# Reading a nanobody's interface with a DUF309 protein

The starting design is a nanobody that lies across a largely helical surface of a DUF309 domain-containing protein from a Planctomycetota bacterium. All structures and binding effects here are model predictions, not experimental findings.

Target: MTEAPFRAAVELFNQARYLAAHELFDELWEAVEGGDSDFYKGLVQASIALHHFEEGNLEGAAMLYRGHRRSLAGFLPRHGGVDVARFLEDMQTFLGPVIRREPAPSFEDAPRPKIELR

Starting nanobody, numbered sequentially along the chain: QVQLVESGGGLVRTGGSLRLSCAASGSSYGILLFKWYRQAPGLQREWIATIRTSGSVSYASSVEGRFTGSRENEETVYLYLNNLEPEDTAVYYCEVTVGEYYDSYWGQGTQVTVSS

Here is the predicted structure of the unmutated complex.
């Protein structure tokens, strides 16, 4: 994992600055030399999904959410210092109702997903 | 929806050269980038090059200096394989990633065989 740029992207994501986070994850995705391509793509997709959700584009959010899960599936349970299993669960809790067409939780009532580094 | 066709593989002797091509069609959205991979029998698929919309190319260390990627246009890229060795024998695959949702597509692959 390239430490400094990746940490910067994670910090932006955890501050709910999703468009900015996706730009850094996208740079990592474009630069990666190997098997981590889908790892970064899944984080791009998660970031953009949450951005679209905040803008009210629920169809775009759902498409990117589904893509994010497919991209990260191969990195379970942990990868690159990230608890991928926990992140997938948190994203499902937050955006799953959108996919199932249920009332979405408010940001005050449900915690935003976080990418935890260890 | 998106169709990828790789071509240009074949049988060559050690030291020979080939040009592979990858053509993507049918995307309603812009192409974000192409990647080349290869897979020898019994081994994991190996990334070998990334070709960006700008035309810039990154290479795996195992092929740098011998392989050259280029972009013909938005939908077509080439991979020039020079100074081929028996260890380069593999099926070569192209991957394209497209559109707003970062969907990826793969071709069927093209066989490269390098005889000693």

The binder's L32 and L33 in CDR1, with T97 in CDR3, gather around the target's W29. CDR3's Y102 hydrogen-bonds to the target's D26 and nestles against W29, K41, V44, Q45 and I48, while its neighbor Y101 rests on M63 and L64. In CDR2, R52 hydrogen-bonds to the backbone of the target's E30, and framework W47 covers the target loop at E33 and G34.

Each new design is built on the best so far, the working design, and compared with it.

## Around the target's W29 and the loop beyond

Set against the starting design, the T97V variant is predicted to be an equivalent binder. Valine has nearly threonine's shape, with a methyl in place of the hydroxyl, and both lean on the target's W29. Shape seems to be enough in this setting, and T97 stays.

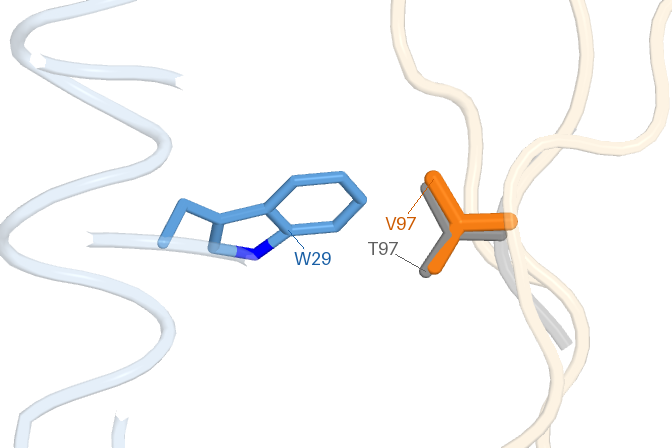
T97V beside the target's W29, with the old side chain gray, the new one orange and the target blue. The close-ups each come from a single predicted structure, whose polar contacts are dashed; only those that persist from model to model count as bonds in the text.

From what the model says, T50K with D103E likely has little effect on binding. T50 only grazes the target's E30, whereas the longer lysine hydrogen-bonds to the backbone of W29 and V32. Either acid at binder position 103 forms a salt bridge with the target's R70. Nearby, the binder's K35 trades a hydrogen bond to S37 for a salt bridge with D38. The rearrangement brings no clear gain, so the working design stands.

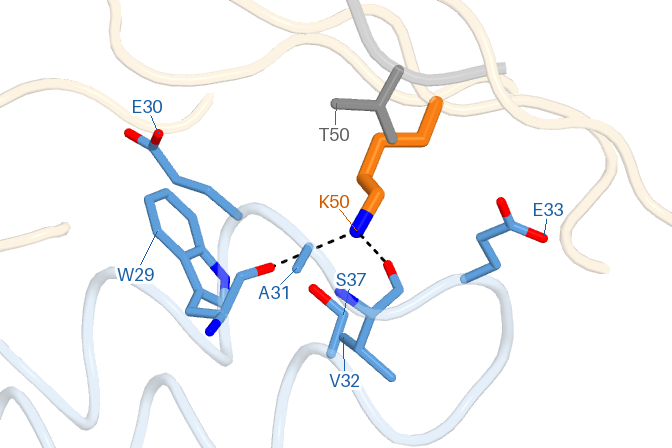
T50K with the target's W29 through E33 and S37.

Versus the working design, the variant with K35H and R52H is probably a far weaker binder. The model cannot place it reliably on the target. K35 had hydrogen-bonded to the target's S37, and R52 to the backbone of E30. Histidine is shorter and mostly uncharged, so it may fall short at either site.

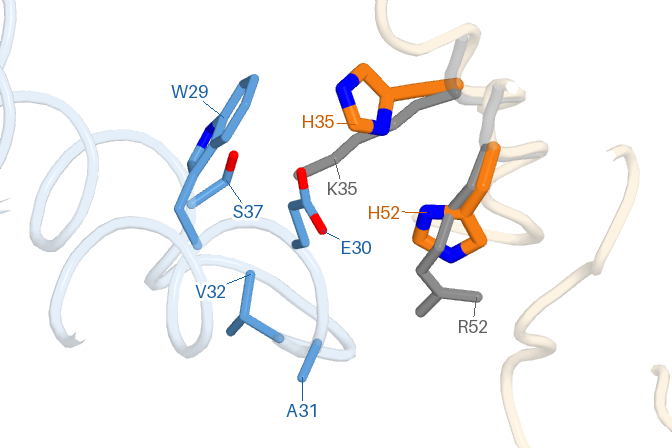
R52H and K35H, laid onto the earlier design's pose, near the target's W29 through V32 and S37.

L33I with Y102H is a probable severe impairment, again without a dependable pose. Isoleucine branches closer to the backbone than leucine, which could disturb the fit against the target's W29 and E30. Histidine offers a smaller, more polar ring than Y102 and may not span the gap from D26 to V44. Either change could be responsible.

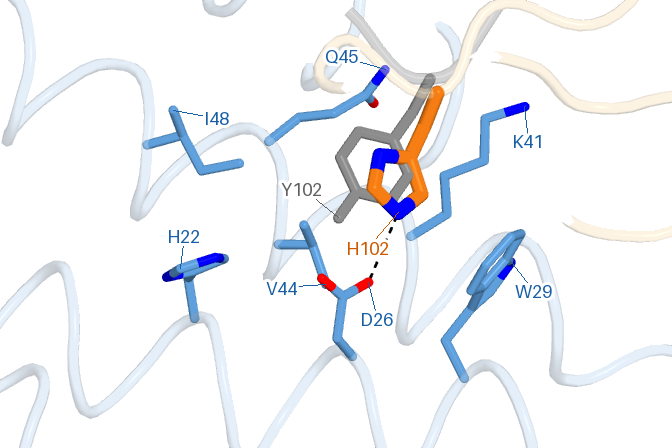
Y102H among the target's H22, D26, W29, K41, V44, Q45 and I48.

## The CDR1 and CDR2 flank

With F34Y and S54D, predicted affinity holds. One change adds a hydroxyl and the other a negative charge, but neither position makes lasting contact with the target before or after. That fits the flat result, and the pair is set aside.

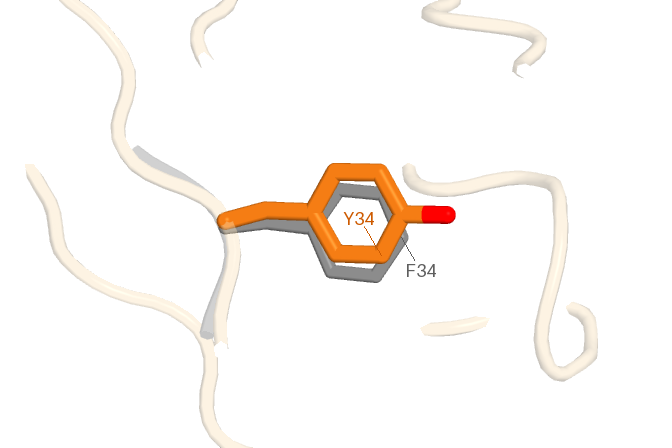
F34Y, with no target residue close enough to draw.

Set against the working design, the variant with L32R and S54D is predicted to be a stronger binder. Arginine lies against the target's W29 as leucine did, and D54 still has no steady partner. A positive charge plausibly suits a tryptophan flanked by the acidic D26 and E30, though no salt bridge appears here and L32R is not tested alone. Both changes enter the working design.

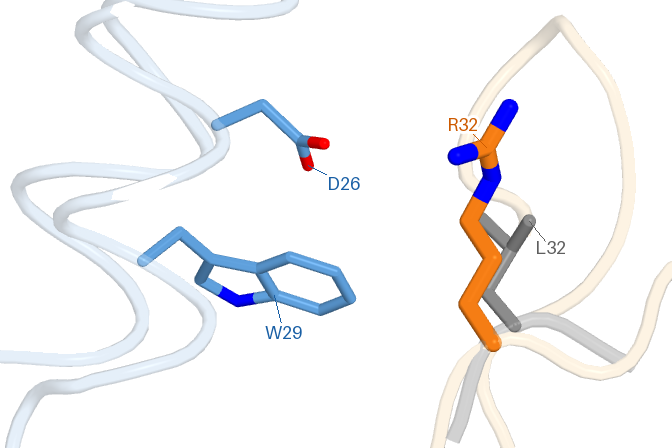
L32R beside the target's D26 and W29.

## CDR3 and its neighbors on the helices

According to the model, S58R with Y102S likely diminishes binding sharply. No reliable pose emerges. The binder's S58 had no lasting contact to lose, although a bulky arginine could cause trouble of its own. Serine at 102 keeps a hydroxyl but lacks the ring that carries it out to the target's D26 and fills the space beside W29 and V44.

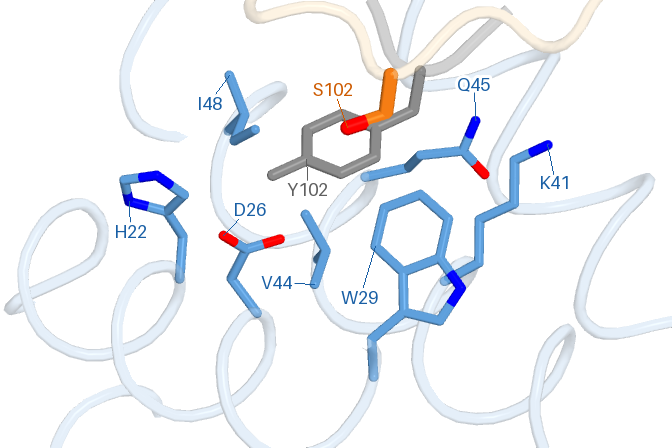
Y102S among the target's H22, D26, W29, K41, V44, Q45 and I48.

Versus the working design, the variant with R32V and T97Y is probably much the weaker binder. Both original side chains touch the target's W29, and the variant finds no convincing placement. Valine gives up arginine's reach and charge, while tyrosine may crowd a spot where the small threonine and valine both fit.

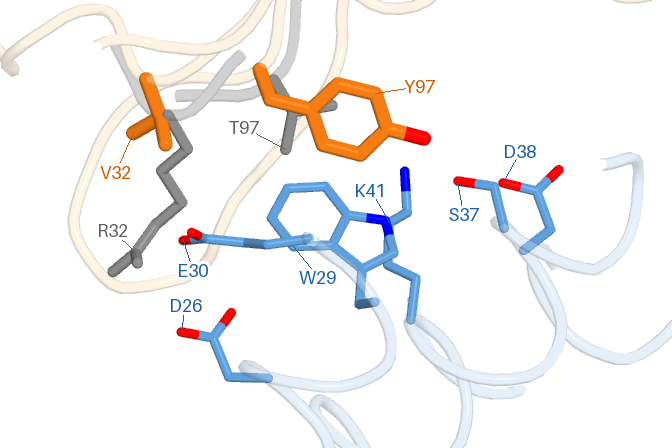
T97Y and R32V, laid onto the earlier design's pose, near the target's D26, W29, E30, S37, D38 and K41.

Y102Q on its own is a probable major impairment. The model loses a reliable pose, and this time a single change accounts for it. Glutamine can donate hydrogen bonds, but its flexible chain is apparently a poor substitute for a flat ring against the target's W29, K41, V44 and Q45.

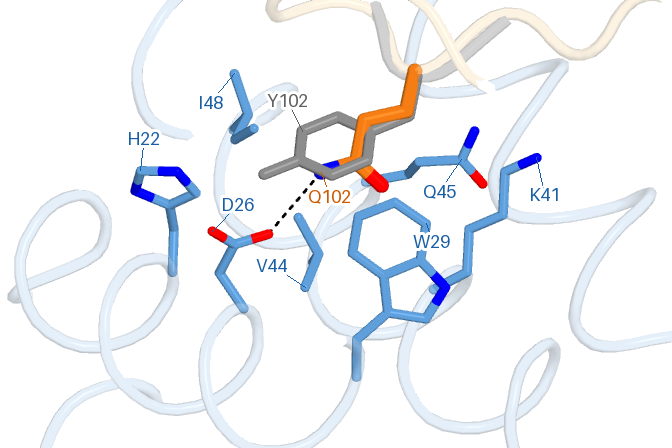
Y102Q with the target's D26, W29, K41, V44 and Q45.

As a result of Y102N, predicted affinity falls steeply. This design cannot be placed with confidence either. Asparagine is shorter still, so it would struggle to reach the target's D26 or cover the surface tyrosine does. A polar group alone appears insufficient, and Y102 stays.

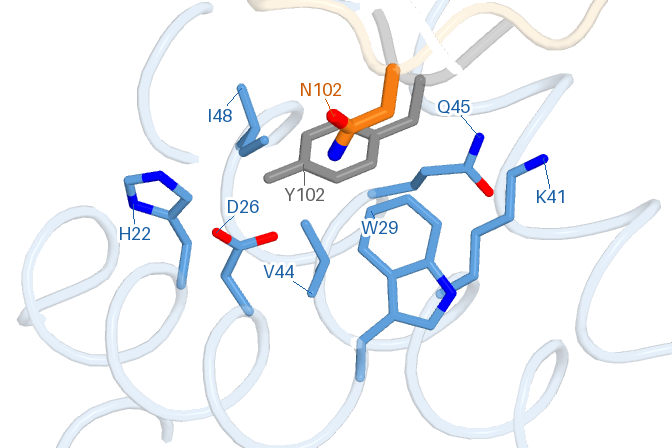
Y102N with the target's D26, W29, K41, V44 and Q45.

The variant with Y59E and Y101E, set against the working design, is a weaker predicted binder. The binder's position 59 loses a glancing touch on the target's E33. E101 keeps the backbone hydrogen bond to Q45 and still meets M63 and L64, but no longer G60. An acid may sit poorly on that greasy patch, and more negative charge near E33 could also cost something. Both tyrosines are retained.

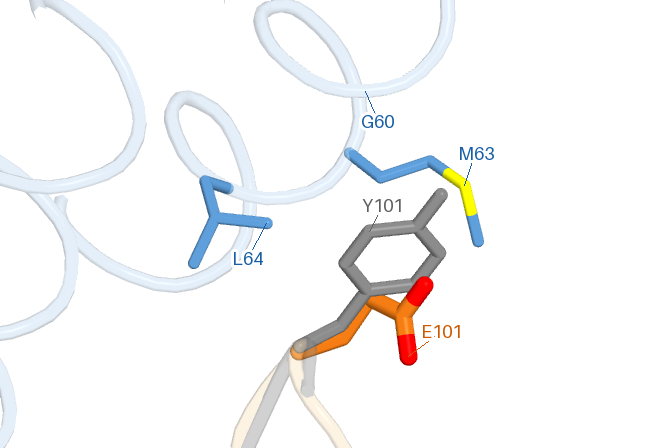
Y101E against the target's G60, M63 and L64.

## CDR1 and CDR3 around the D26 to E30 helix

From what the model says, I31Y likely enhances binding. Neither isoleucine nor tyrosine makes steady contact with the target, so the effect appears indirect. Next door, the binder's R32 now forms salt bridges with the target's D26 and E30, and T53 gains a hydrogen bond to E30, while W47 slips off E33. The larger ring may settle CDR1 so that the arginine points toward the acids. Y31 joins the working design.

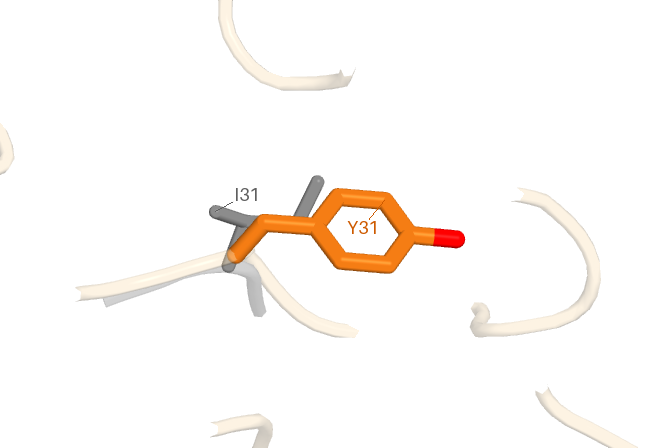
I31Y, with no target residue near enough to be shown.

Versus this working design, the variant with T97A and Y101F is probably a far weaker binder. By now T97 hydrogen-bonds to the target's K41, and alanine loses that bond while still touching W29. F101 preserves tyrosine's contacts. Elsewhere, the binder's W47 regains E33, but the hydrogen bonds from T53 to E30 and from Y102's backbone to Q45 disappear. Trimming position 97 may loosen CDR3, though a cost from Y101's missing hydroxyl cannot be excluded.

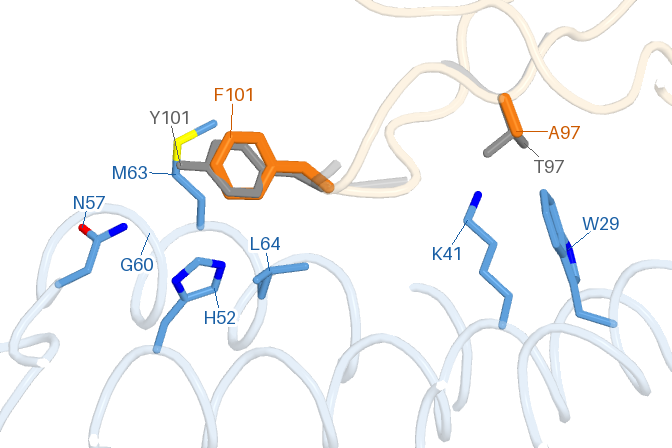
Y101F and T97A with the target's W29, K41, H52, N57, G60, M63 and L64.

Y101I with Y102F is a probable large setback, leaving no trustworthy pose. Isoleucine replaces the broad ring over the target's G60, M63 and L64 with a branched chain. Phenylalanine keeps a ring at 102 but cannot hydrogen-bond to D26. The result suggests that hydrophobic character alone is not enough for this pair, without showing which change matters more.

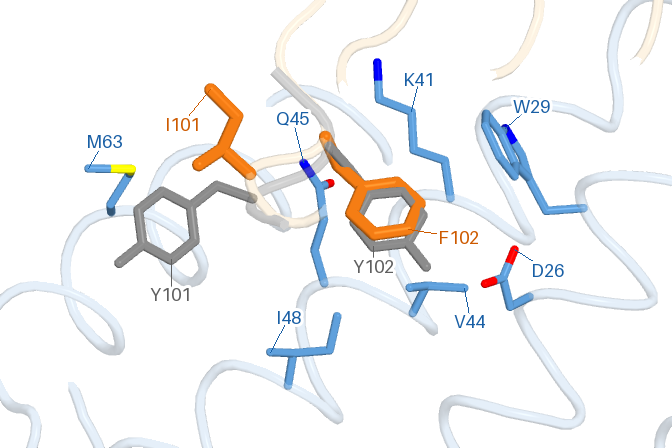
Y102F and Y101I with the target's D26, W29, K41, V44, Q45, I48 and M63.

## CDR2 and the target's V32 to G35 loop

When T50K and D103E are made in the current working design, predicted affinity increases. Neither old side chain has a steady contact at this stage. K50 hydrogen-bonds to the target's backbone at W29, E30 and V32 and rests against S37, while E103 merely brushes M63. The binder's R52 gains a salt bridge with the target's E33, and S58 a hydrogen bond to it. The binder's E95 is no longer close to the like-charged D38, though Y102 loses its packing against K41.

Lysine suits the end of a helix, where backbone carbonyls often lack partners, so it is the likelier contributor, although it is not tested alone. The same pair made no clear difference earlier, which suggests that the intervening changes prepare the site. Both are carried forward.

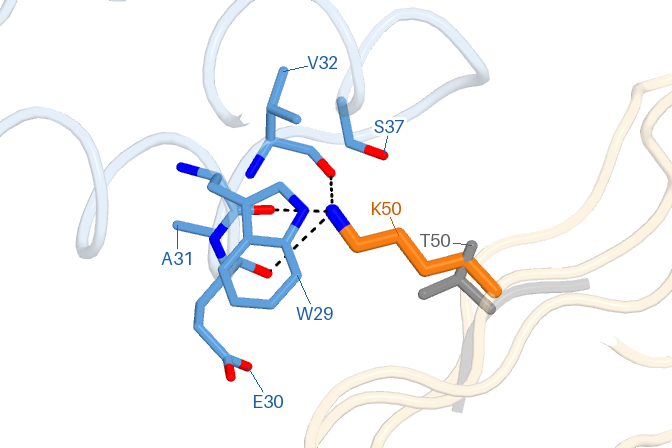
T50K with the target's W29, E30, A31, V32 and S37.

Set against the working design, the variant with R32F and S58I is predicted to be a far weaker binder. Phenylalanine loses arginine's salt bridges to the target's D26 and E30, and does not even hold on to W29. Isoleucine gives up serine's hydrogen bond to E33 and only skims E30 through E33. The binder's R52 also loses its bond to the backbone of the target's V32. This acidic edge seems to prefer polar partners, and neither change is kept.

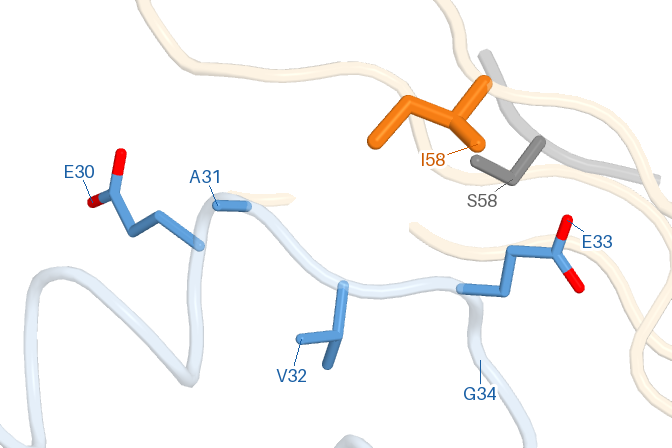
S58I beside the target's E30, A31, V32, E33 and G34.

## What this target wants

The best design overall carries I31Y, L32R, T50K, S54D and D103E. It has a confidently modelled interface and is predicted to bind far better than the start.

Final sequence: QVQLVESGGGLVRTGGSLRLSCAASGSSYGYRLFKWYRQAPGLQREWIAKIRTDGSVSYASSVEGRFTGSRENEETVYLYLNNLEPEDTAVYYCEVTVGEYYESYWGQGTQVTVSS

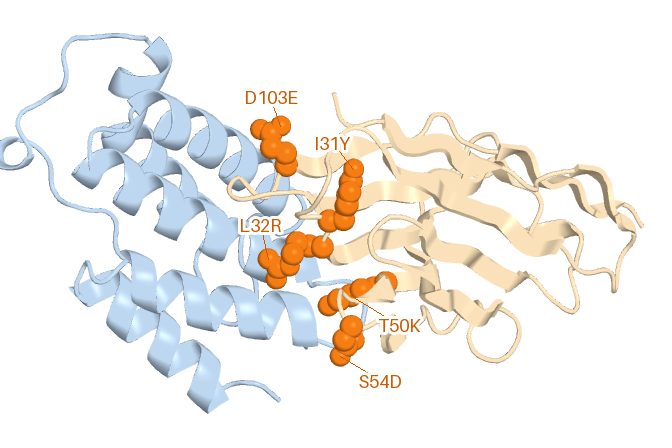
The whole final complex, with the target pale blue, the binder pale orange and the side chains that differ from the start as orange spheres.

The predictions favor tyrosine at binder position 102, with its ring against the target's W29, V44 and Q45 and its hydroxyl on D26. Every design that replaces it fares far worse. They also favor keeping Y101 over the target's M63 and L64, L33 against W29, and a small, branched residue at 97, where threonine can also bond to K41.

Along the target's acidic edge, the model favors long, positive side chains on the binder: R32 for D26 and E30, K35 for D38, R52 for E33 and the nearby backbone, and K50 for the carbonyls at the helix end. The small, polar T53 and S58 complete that network, and Y31 appears to help without a steady contact of its own. D54 and E103 have no demonstrated benefit individually.

The predictions argue against smaller polar substitutes at 102. More tentatively, since these changes come in pairs, they also disfavor shortening the basic side chains, putting hydrophobic residues at 32 and 58 in place of arginine and serine, moving 97 far from threonine's size, and placing an acid at 101.